# Two Helices on an Acidic, Valine-Lined Face: A Walk Through One Binder Design

Our target is a DUF1902 domain-containing protein from an unclassified Afifella, and the binder is a 75-residue minibinder.

Target sequence: MTESSTHSIEITADWDPEARVWVAVSEDVPGLVVEARSVDTLVAEIEALIPQLLRANGHHSDAPAGIEYHLTAHVRSTLSAAA

Starting binder sequence: SRRRAERLLDAVAASAEILGGRFSEAVLENYASVLAKAMGIELRPEEAAREVFGDVPDPSREEVLERLERFLERQ

The two are predicted to dock like this:
Amino acid sequence: MTESSTHSIEITADWDPEARVWVAVSEDVPGLVVEARSVDTLVAEIEALIPQLLRANGHHSDAPAGIEYHLTAHVRSTLSAAA
Amino acid sequence: SRRRAERLLDAVAASAEILGGRFSEAVLENYASVLAKAMGIELRPEEAAREVFGDVPDPSREEVLERLERFLERQ
């Protein structure tokens, strides 16, 4: 049971079109910085890191098998159609 | 590329600003590991942290960023 649960873990990922990688960060999981070439790999790495970082930062979840997180992915790119 | 490295450092800087001051071993390991992996260097997280932060027992936010930047420049 979460006693005074904060909000769910929010993670944002931004696409870097030149390097062709996603970079994910989170204010809710201190120290989470992930780089991956695909969303599938990004999710796998995020899921591996969240428990490790929460434990290291002294945060204890009351959900032995479940940690909820929300991943929002953003792509911002410019097409050179006019030039 | 330099742009890729700069984006990673920007992401780390944003993450470090949230933490403010003290960085657990796991956080330092992750910061170093993500940069090493991006450079194609096979290091375990603890090895990466030792390479980047080895003799700085409690780095400030500025020291974290300086050491990561220095690590990238050496590669």

Let us look at the site first. The target offers strands carrying Val21, Val23, Val25, Val33 and Val34, with acidic Asp14, Asp16 and Glu35 among them. Beside the strands lie a loop around Glu27, Pro30 and Gly31, and a helix with Glu45, Leu49, Leu53, Ala56 and Asn57.

The starting binder meets this surface with two helices. On helix 1, Arg4 and Arg7 form salt bridges with target Glu35 and Asp16, while Leu8 and Val12 pack against the valines. On helix 2, Asn30 hydrogen-bonds to the backbone of target Gly31 and Val33, Tyr31 lies against the same two residues, and Lys37 pairs with Glu45.

Structures and effects alike are computed by a prediction model here, not measured, and real binding may differ.

Each variant starts from the running best, meaning the best design so far. Try to guess each result before reading on.

## A11E

Ala11 sits mid-helix 1 and only grazes target Val23, Val25 and Val33. The substitution puts a larger, charged side chain there.

The change is predicted to be neutral, and the running best stays as it is. Glu11 now packs against Val25, and Lys37 gains a hydrogen bond to the backbone of Glu35. The added contact may be offset by placing a charge beside a greasy valine.

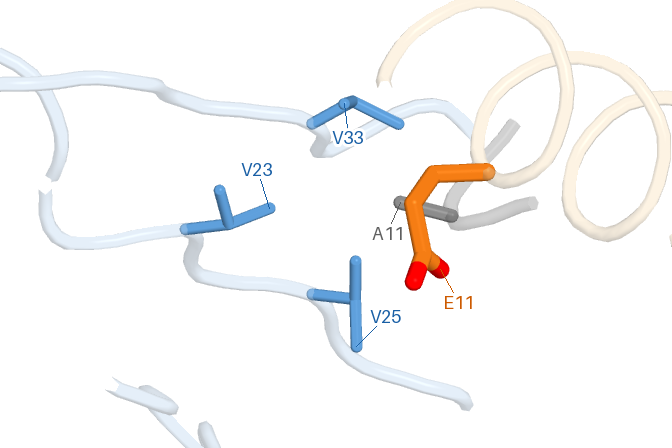
Close-up of A11E, with the old side chain in gray, the new one in orange, and target residues Val23, Val25 and Val33 in blue. Dashes in these pictures mark polar contacts in a single prediction; a bond that most other predictions lack is treated as absent in the text.

## R3I and L8Q

Two substitutions on helix 1 come together. Arg3 has no steady contact with the target, while Leu8 packs on Val23 and Glu35.

Together they are predicted to be deleterious, so neither is kept. The model no longer settles on a reliable placement, which leaves no new contacts to read. Polar glutamine probably suits the spot beside Val23 less well than leucine, but the pair cannot be separated.

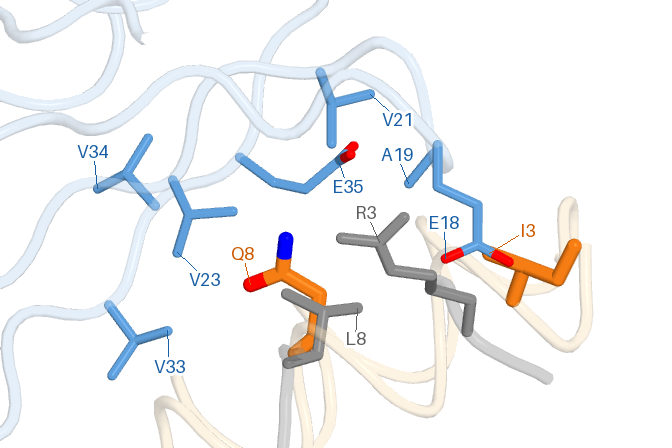
Close-up of R3I and L8Q near target residues Glu18, Ala19, Val21, Val23, Val33, Val34 and Glu35.

## A11R, A26R and N30Y

Here Ala11 changes again, now to arginine. On helix 2, Ala26 lightly touches target Leu53 and Ala56, and Asn30 holds the backbone of Gly31 and Val33 while packing on Leu49.

The trio is predicted to be strongly deleterious, and the running best is unchanged. No dependable pose emerges. Three larger side chains arrive at once, so crowding is a plausible cause, though no single one can be blamed.

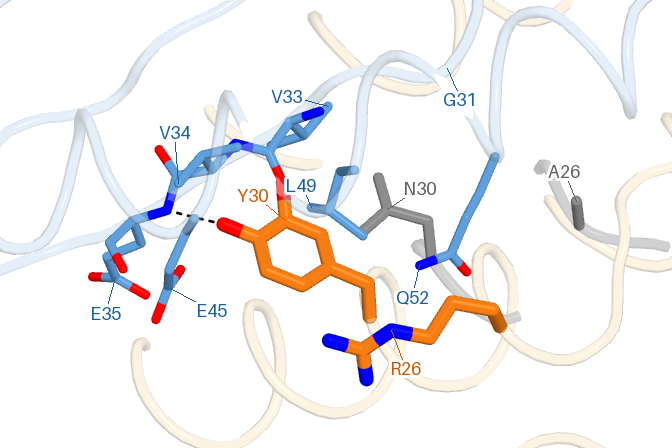
Close-up of A26R and N30Y near target residues Gly31, Val33, Val34, Glu35, Glu45, Leu49 and Gln52.

## I18R

Ile18 sits at the end of helix 1, where it packs on target Glu27. The substitution trades a greasy side chain for a long, positive one.

This one is predicted to be beneficial, and it becomes the running best. Arg18 still packs on Glu27 and adds a salt bridge to it, while Lys37 gains a hydrogen bond to the backbone of Glu35. Opposite charges at position 18 likely explain much of the gain.

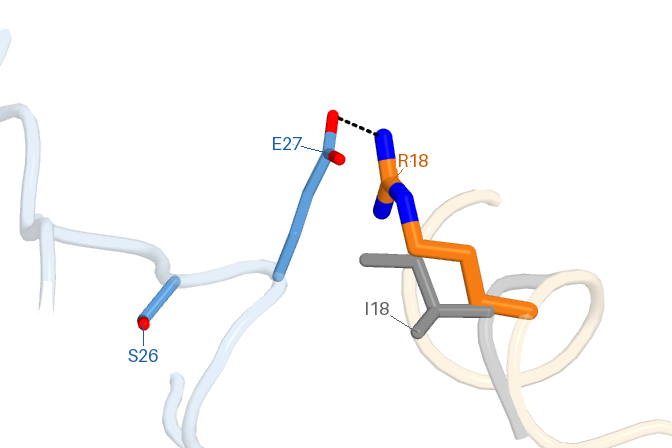
Close-up of I18R near target residues Ser26 and Glu27.

## S24V

Ser24 lies in the loop between the helices. It packs on target Ala56 and hydrogen-bonds to Asn57. Valine is of similar size but has no polar group.

The substitution is predicted to be deleterious, and Ser24 stays. Val24 keeps the packing on Ala56 but loses the bond to Asn57, and that loss is the likely reason.

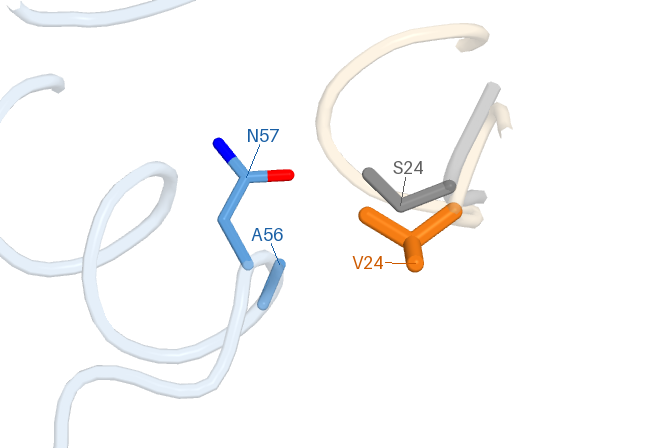
Close-up of S24V near target residues Ala56 and Asn57.

## N30I and Y31I

Now two neighbours on helix 2 both become isoleucine. Asn30 bonds to the backbone of target Gly31 and Val33 and packs on Leu49; Tyr31 packs on Gly31.

The pair is predicted to be strongly deleterious, and it is dropped. The model cannot place the complex with any assurance. Isoleucine cannot make the side-chain hydrogen bonds of Asn30, which may matter here, but the share owed to Tyr31 remains unknown.

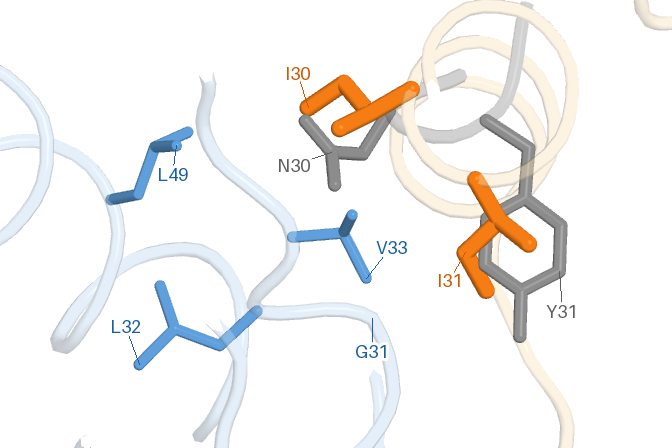
Close-up of N30I and Y31I near target residues Gly31, Leu32, Val33 and Leu49.

## R7Q and V27A

Arg7, on helix 1, packs on target Asp16 and forms a salt bridge with it. Val27, on helix 2, packs on Gly31. Glutamine removes the charge from the first, and alanine trims the second.

Together they are predicted to be deleterious, so the running best stands. Gln7 finds no steady partner, and Ala27 makes only light contact with Pro30, Gly31, Leu53 and Asn57. Elsewhere, Leu8, Val12 and Asn30 each lose a packing contact, while Ala11, Phe23 and Ser24 each gain one. Losing the charge pair is a likely factor, though the smaller residue 27 may contribute too.

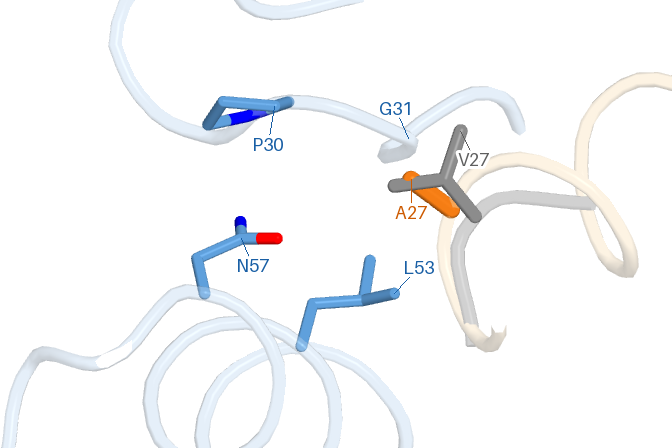
Close-up of V27A near target residues Pro30, Gly31, Leu53 and Asn57.

## L8F and N30Q

Leu8 packs on target Val23 and Glu35 and here becomes phenylalanine. Asn30, with its backbone bonds to Gly31 and Val33 and its packing on Leu49, becomes glutamine, which carries the same amide on a longer chain.

The combination is predicted to be strongly deleterious, and nothing carries forward. Again there is no trustworthy pose. Both side chains are larger than those they replace, so poor fit is a reasonable guess at either position.

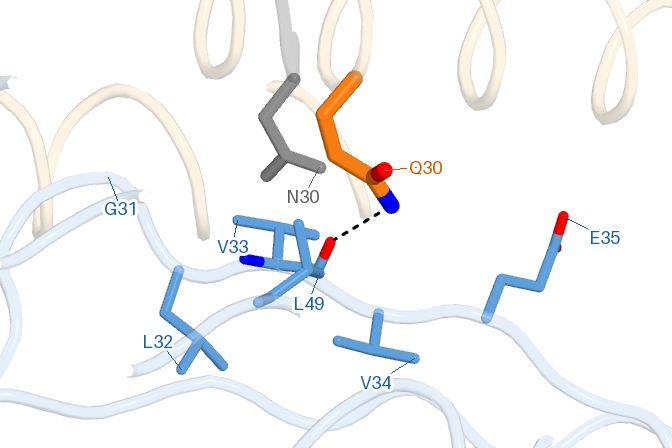
Close-up of N30Q near target residues Gly31, Leu32, Val33, Val34, Glu35 and Leu49.

## R18A, Y31L and K37E

Three contact residues change. Arg18 has its salt bridge with target Glu27, Tyr31 packs on Gly31, and Lys37 pairs with Glu45 while hydrogen-bonding to the backbone of Glu35.

A strongly deleterious effect is predicted, and all three are set aside. The complex loses its clear placement. K37E sets a negative charge where a positive one faced Glu45, a likely source of repulsion, but the other two changes may cost as much.

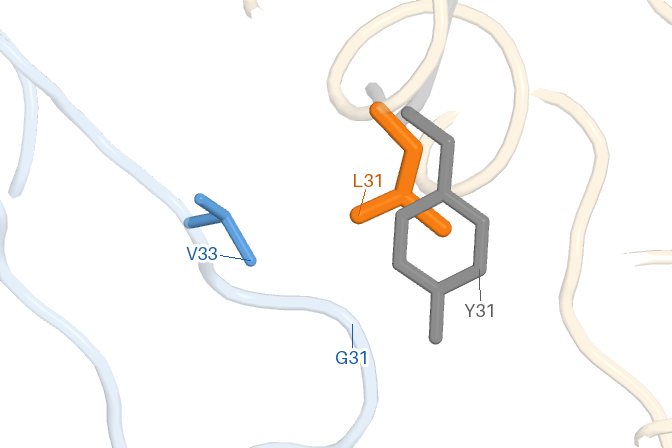
Close-up of Y31L near target residues Gly31 and Val33.

## Y31R and A38V

Tyr31 packs on target Gly31, and Ala38, further along helix 2, brushes Glu35. The first becomes arginine, the second the bulkier valine.

The variant is predicted to be strongly deleterious, and the running best is retained. No reliable contacts can be listed. Arginine lacks tyrosine's aromatic ring, which may count against it beside Gly31, yet A38V is not cleared either.

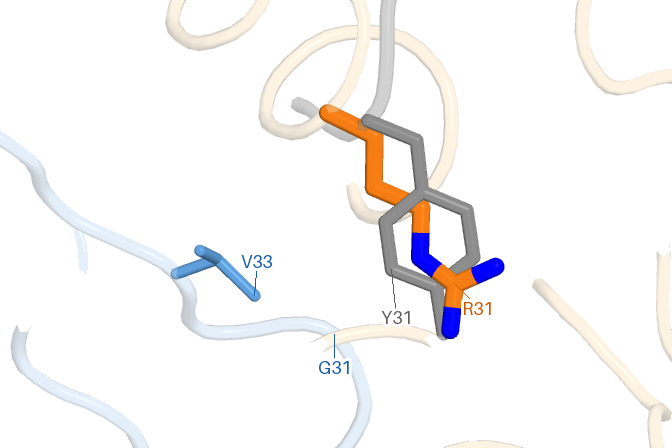
Close-up of Y31R near target residues Gly31 and Val33.

## A11G, Y31D and K37L

Ala11 lightly touches target Val23, Val25 and Val33; Tyr31 packs on Gly31; Lys37 reaches the Glu35 backbone and pairs with Glu45. They become glycine, aspartate and leucine.

Once more the prediction is strongly deleterious, and the set is not kept. The model offers no firm pose. Leucine cannot pair with Glu45, which is one probable cost among three changes.

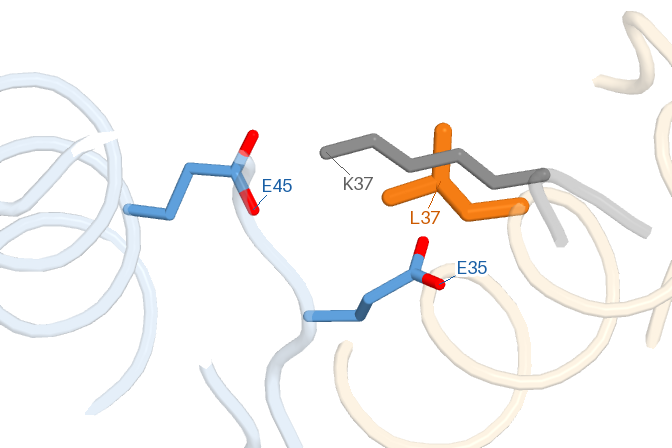
K37L laid onto the earlier design's pose, near target residues Glu35 and Glu45.

## S15D

Ser15 faces the target from helix 1. In the running best it makes only slight contact with Gly31 and Val33. Aspartate is larger and negatively charged.

The substitution is predicted to be beneficial, and it joins Arg18 in the new running best. Asp15 hydrogen-bonds to the backbone of Gly31 and packs on Gly31 and Val33. Its greater size and polarity plausibly suit this exposed stretch of backbone.

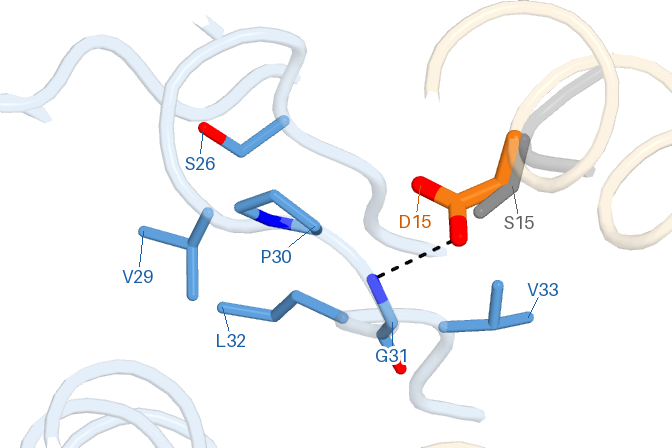
Close-up of S15D near target residues Ser26, Val29, Pro30, Gly31, Leu32 and Val33.

## L19I and V27I

Leu19, just after helix 1, packs on target Pro30. Val27, on helix 2, packs on Gly31. Both become isoleucine.

The pair is predicted to be beneficial and is carried forward. Ile19 keeps its contact with Pro30, and Ile27 reaches both Pro30 and Gly31. A little more greasy surface at position 27 may help, but the two changes arrive together.

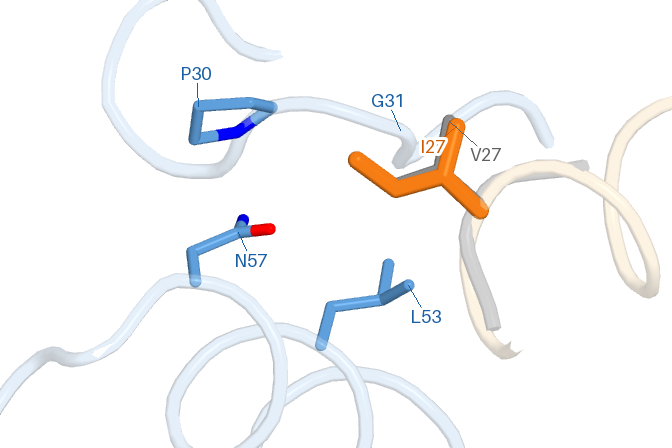
Close-up of V27I near target residues Pro30, Gly31, Leu53 and Asn57.

## A26I and I27P

Both changes fall in helix 2. Ala26 grazes target Gln52, Leu53 and Ala56, and Ile27 packs on Pro30 and Gly31. Isoleucine enlarges the first; proline replaces the second.

They are predicted to be strongly deleterious, and the running best does not move. The pose is lost. Proline fits poorly inside a helix, so it is a likely culprit, though the bulk added at position 26 could also hurt.

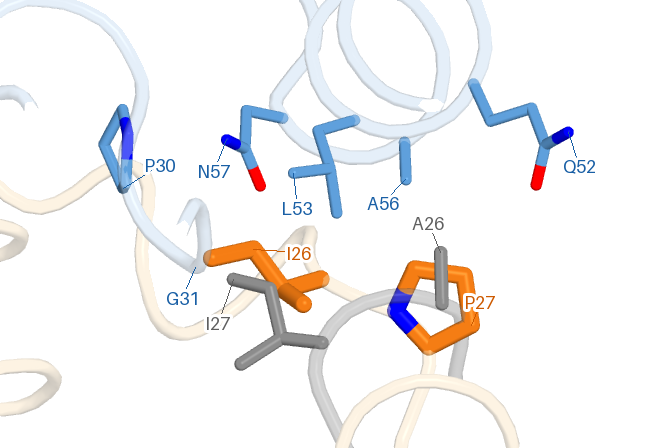
A26I and I27P laid onto the earlier design's pose, near target residues Pro30, Gly31, Gln52, Leu53, Ala56 and Asn57.

## I27V

This variant returns position 27 to valine and leaves Ile19 in place. Ile27 packs on target Pro30 and Gly31.

The effect is predicted to be neutral, so Ile27 remains. Val27 keeps Gly31 and gives up Pro30. Both are greasy and close in size, which fits the small effect. It also means that the earlier gain from L19I and V27I does not clearly depend on isoleucine at position 27.

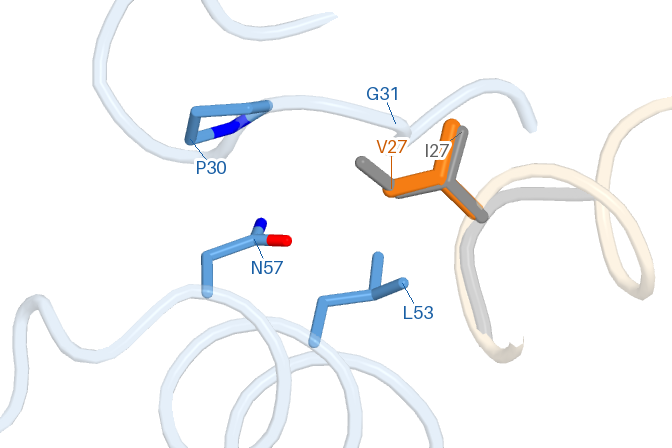
Close-up of I27V near target residues Pro30, Gly31, Leu53 and Asn57.

## R3I and V34F

Arg3 now forms a salt bridge with target Glu18, and Val34, on helix 2, lightly touches Val33 and Glu35. Isoleucine replaces the first, phenylalanine the second.

The two are predicted to be deleterious, and neither is retained. Phe34 actually packs on more of the target: Val23, Val33, Val34 and Glu35. Ile3 packs on Asp16, Arg7 shifts its salt bridge from Asp16 to Asp14, and Leu8 loses Val23. The lost charge pair at Glu18 may outweigh the extra packing, though the contacts do not settle it.

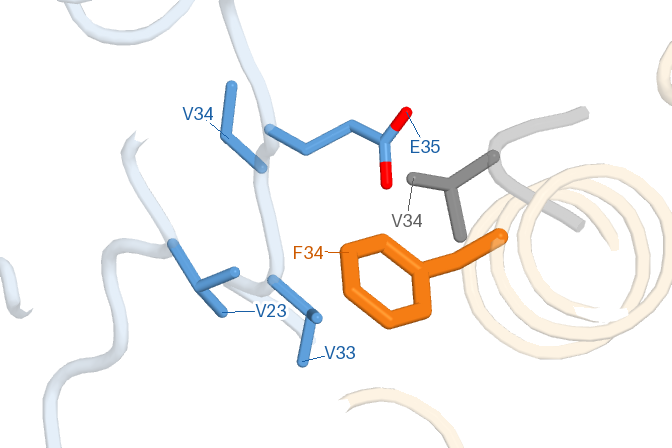
Close-up of V34F near target residues Val23, Val33, Val34 and Glu35.

## E6R, L8V and S60T

Three changes again. Glu6, on helix 1, and Ser60, in a distant loop, have no steady contact with the target. Leu8 packs on Val23 and Glu35.

The set is predicted to be beneficial and becomes the running best. Arg6 and Thr60 still touch nothing steadily, and Val8 keeps Glu35 but not Val23. Nearby, Arg3 gains packing on Ala19, Arg4 on Val21 and Arg7 on Val23, while Ser24 loses Ala56. Added positive charge near an acidic target might help, but the contacts do not show which change matters.

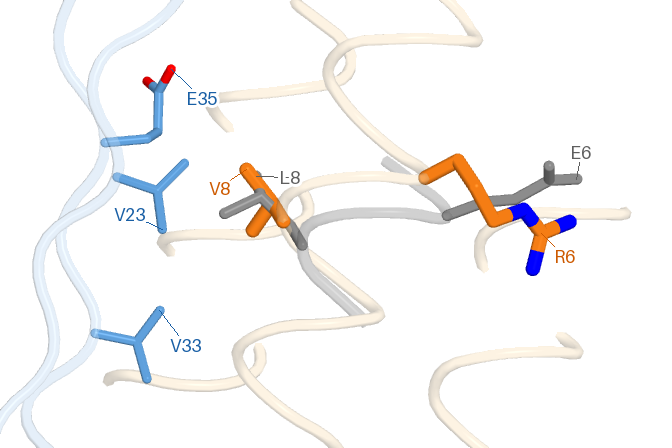
Close-up of E6R and L8V near target residues Val23, Val33 and Glu35.

## R4K, I19N and S24D

Arg4 packs on target Val21 and sits close to the like-charged Arg37. Ile19 packs on Pro30, and Ser24 grazes Ala56 and Asn57. They become lysine, asparagine and aspartate.

Taken together they are predicted to be neutral, and the running best holds. Lys4 keeps Val21, Asn19 only skims Pro30, and Asp24 packs on Ala56. Lysine preserves arginine's positive charge, which fits a mild effect, but small gains and losses could also be cancelling out.

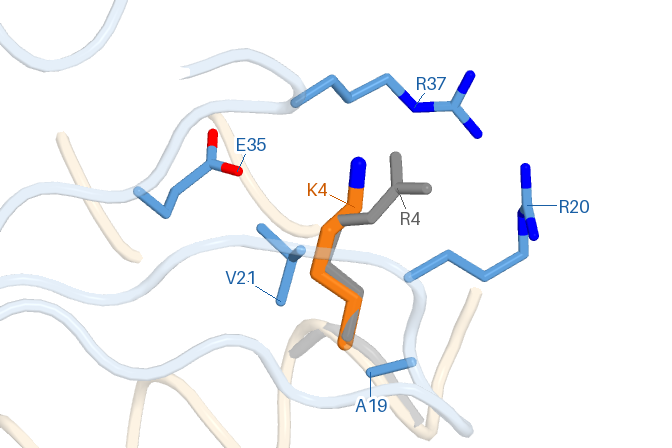
Close-up of R4K near target residues Ala19, Arg20, Val21, Glu35 and Arg37.

## D15S and R18S

Two helix 1 residues become serine. Asp15 hydrogen-bonds to the backbone of target Gly31 and packs on Gly31 and Val33; Arg18 packs on Glu27.

The prediction is strongly deleterious, and both original residues stay. Ser15 makes only faint contact with Gly31, Leu32 and Val33, and Ser18 has no steady partner. Val34 and Lys37 also lose packing on Glu35. Smaller side chains that reach less of the target are the likely reason, with the blame shared between them.

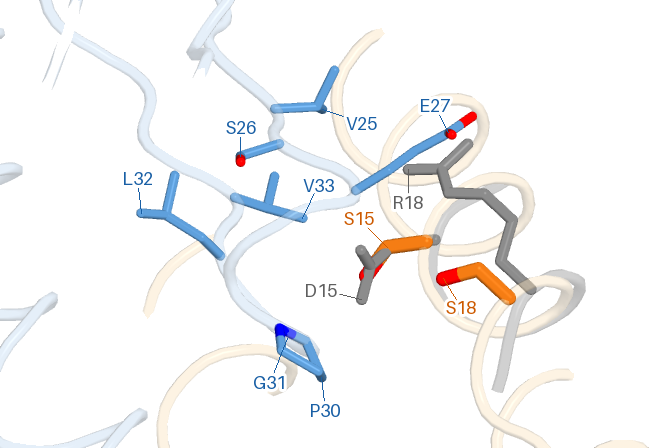
Close-up of D15S and R18S near target residues Val25, Ser26, Glu27, Pro30, Gly31, Leu32 and Val33.

## The Final Design

The overall best is the design that gained E6R, L8V and S60T, on top of I18R, S15D, L19I and V27I. It is predicted to be far better than the start, and the model places it with confidence.

Final binder sequence: SRRRARRVLDAVAADAERIGGRFSEAILENYASVLAKAMGIELRPEEAAREVFGDVPDPTREEVLERLERFLERQ

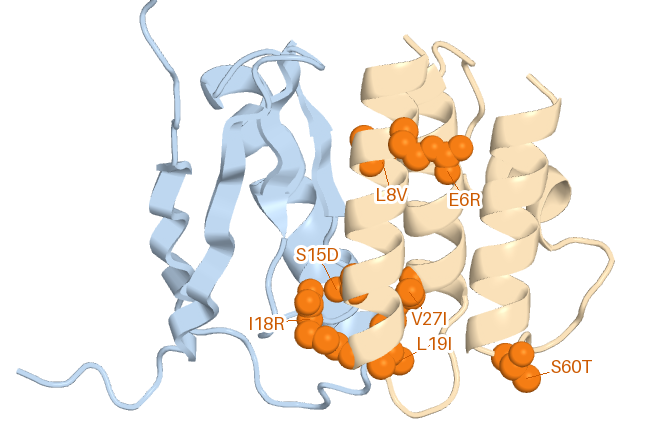
The whole final complex, with the target in pale blue, the binder in pale orange, and side chains that differ from the start as orange spheres.

## What This Target Wants from a Binder

The predictions favor positive charge along the outer side of helix 1. In the final model, Arg3 pairs with target Glu18 and Arg7 with Asp16, and variants that remove either charge fare worse, though always alongside another change. Arg18 opposite Glu27 has firmer support, because I18R was tried alone. At position 4, lysine appears tolerable.

Around Gly31, they favor side chains that can hydrogen-bond to the target's backbone. Aspartate at position 15 is supported by a single substitution. Asn30 looks demanding: tyrosine, isoleucine and glutamine all accompany large predicted losses, but never alone. Tyr31 shows the same pattern with isoleucine, leucine, arginine and aspartate, so keeping the tyrosine is the cautious choice.

Greasy contacts should be modest in size. Valine or isoleucine serves at position 27, and valine is acceptable at position 8. Val12 and Val34 pack against the target's valines, and extra bulk at position 34 brings no visible benefit. In the loop, Ser24 is preferred over valine, in line with its polar contact to Asn57.

Lys37, near Glu35 and Glu45, is best kept positive, as far as combined changes can show. What the predictions advise against is proline within helix 2, bulk at Ala26 or Ala38, and the loss of charge opposite the target's acids. The first two warnings rest on combined changes, so each would be worth testing alone.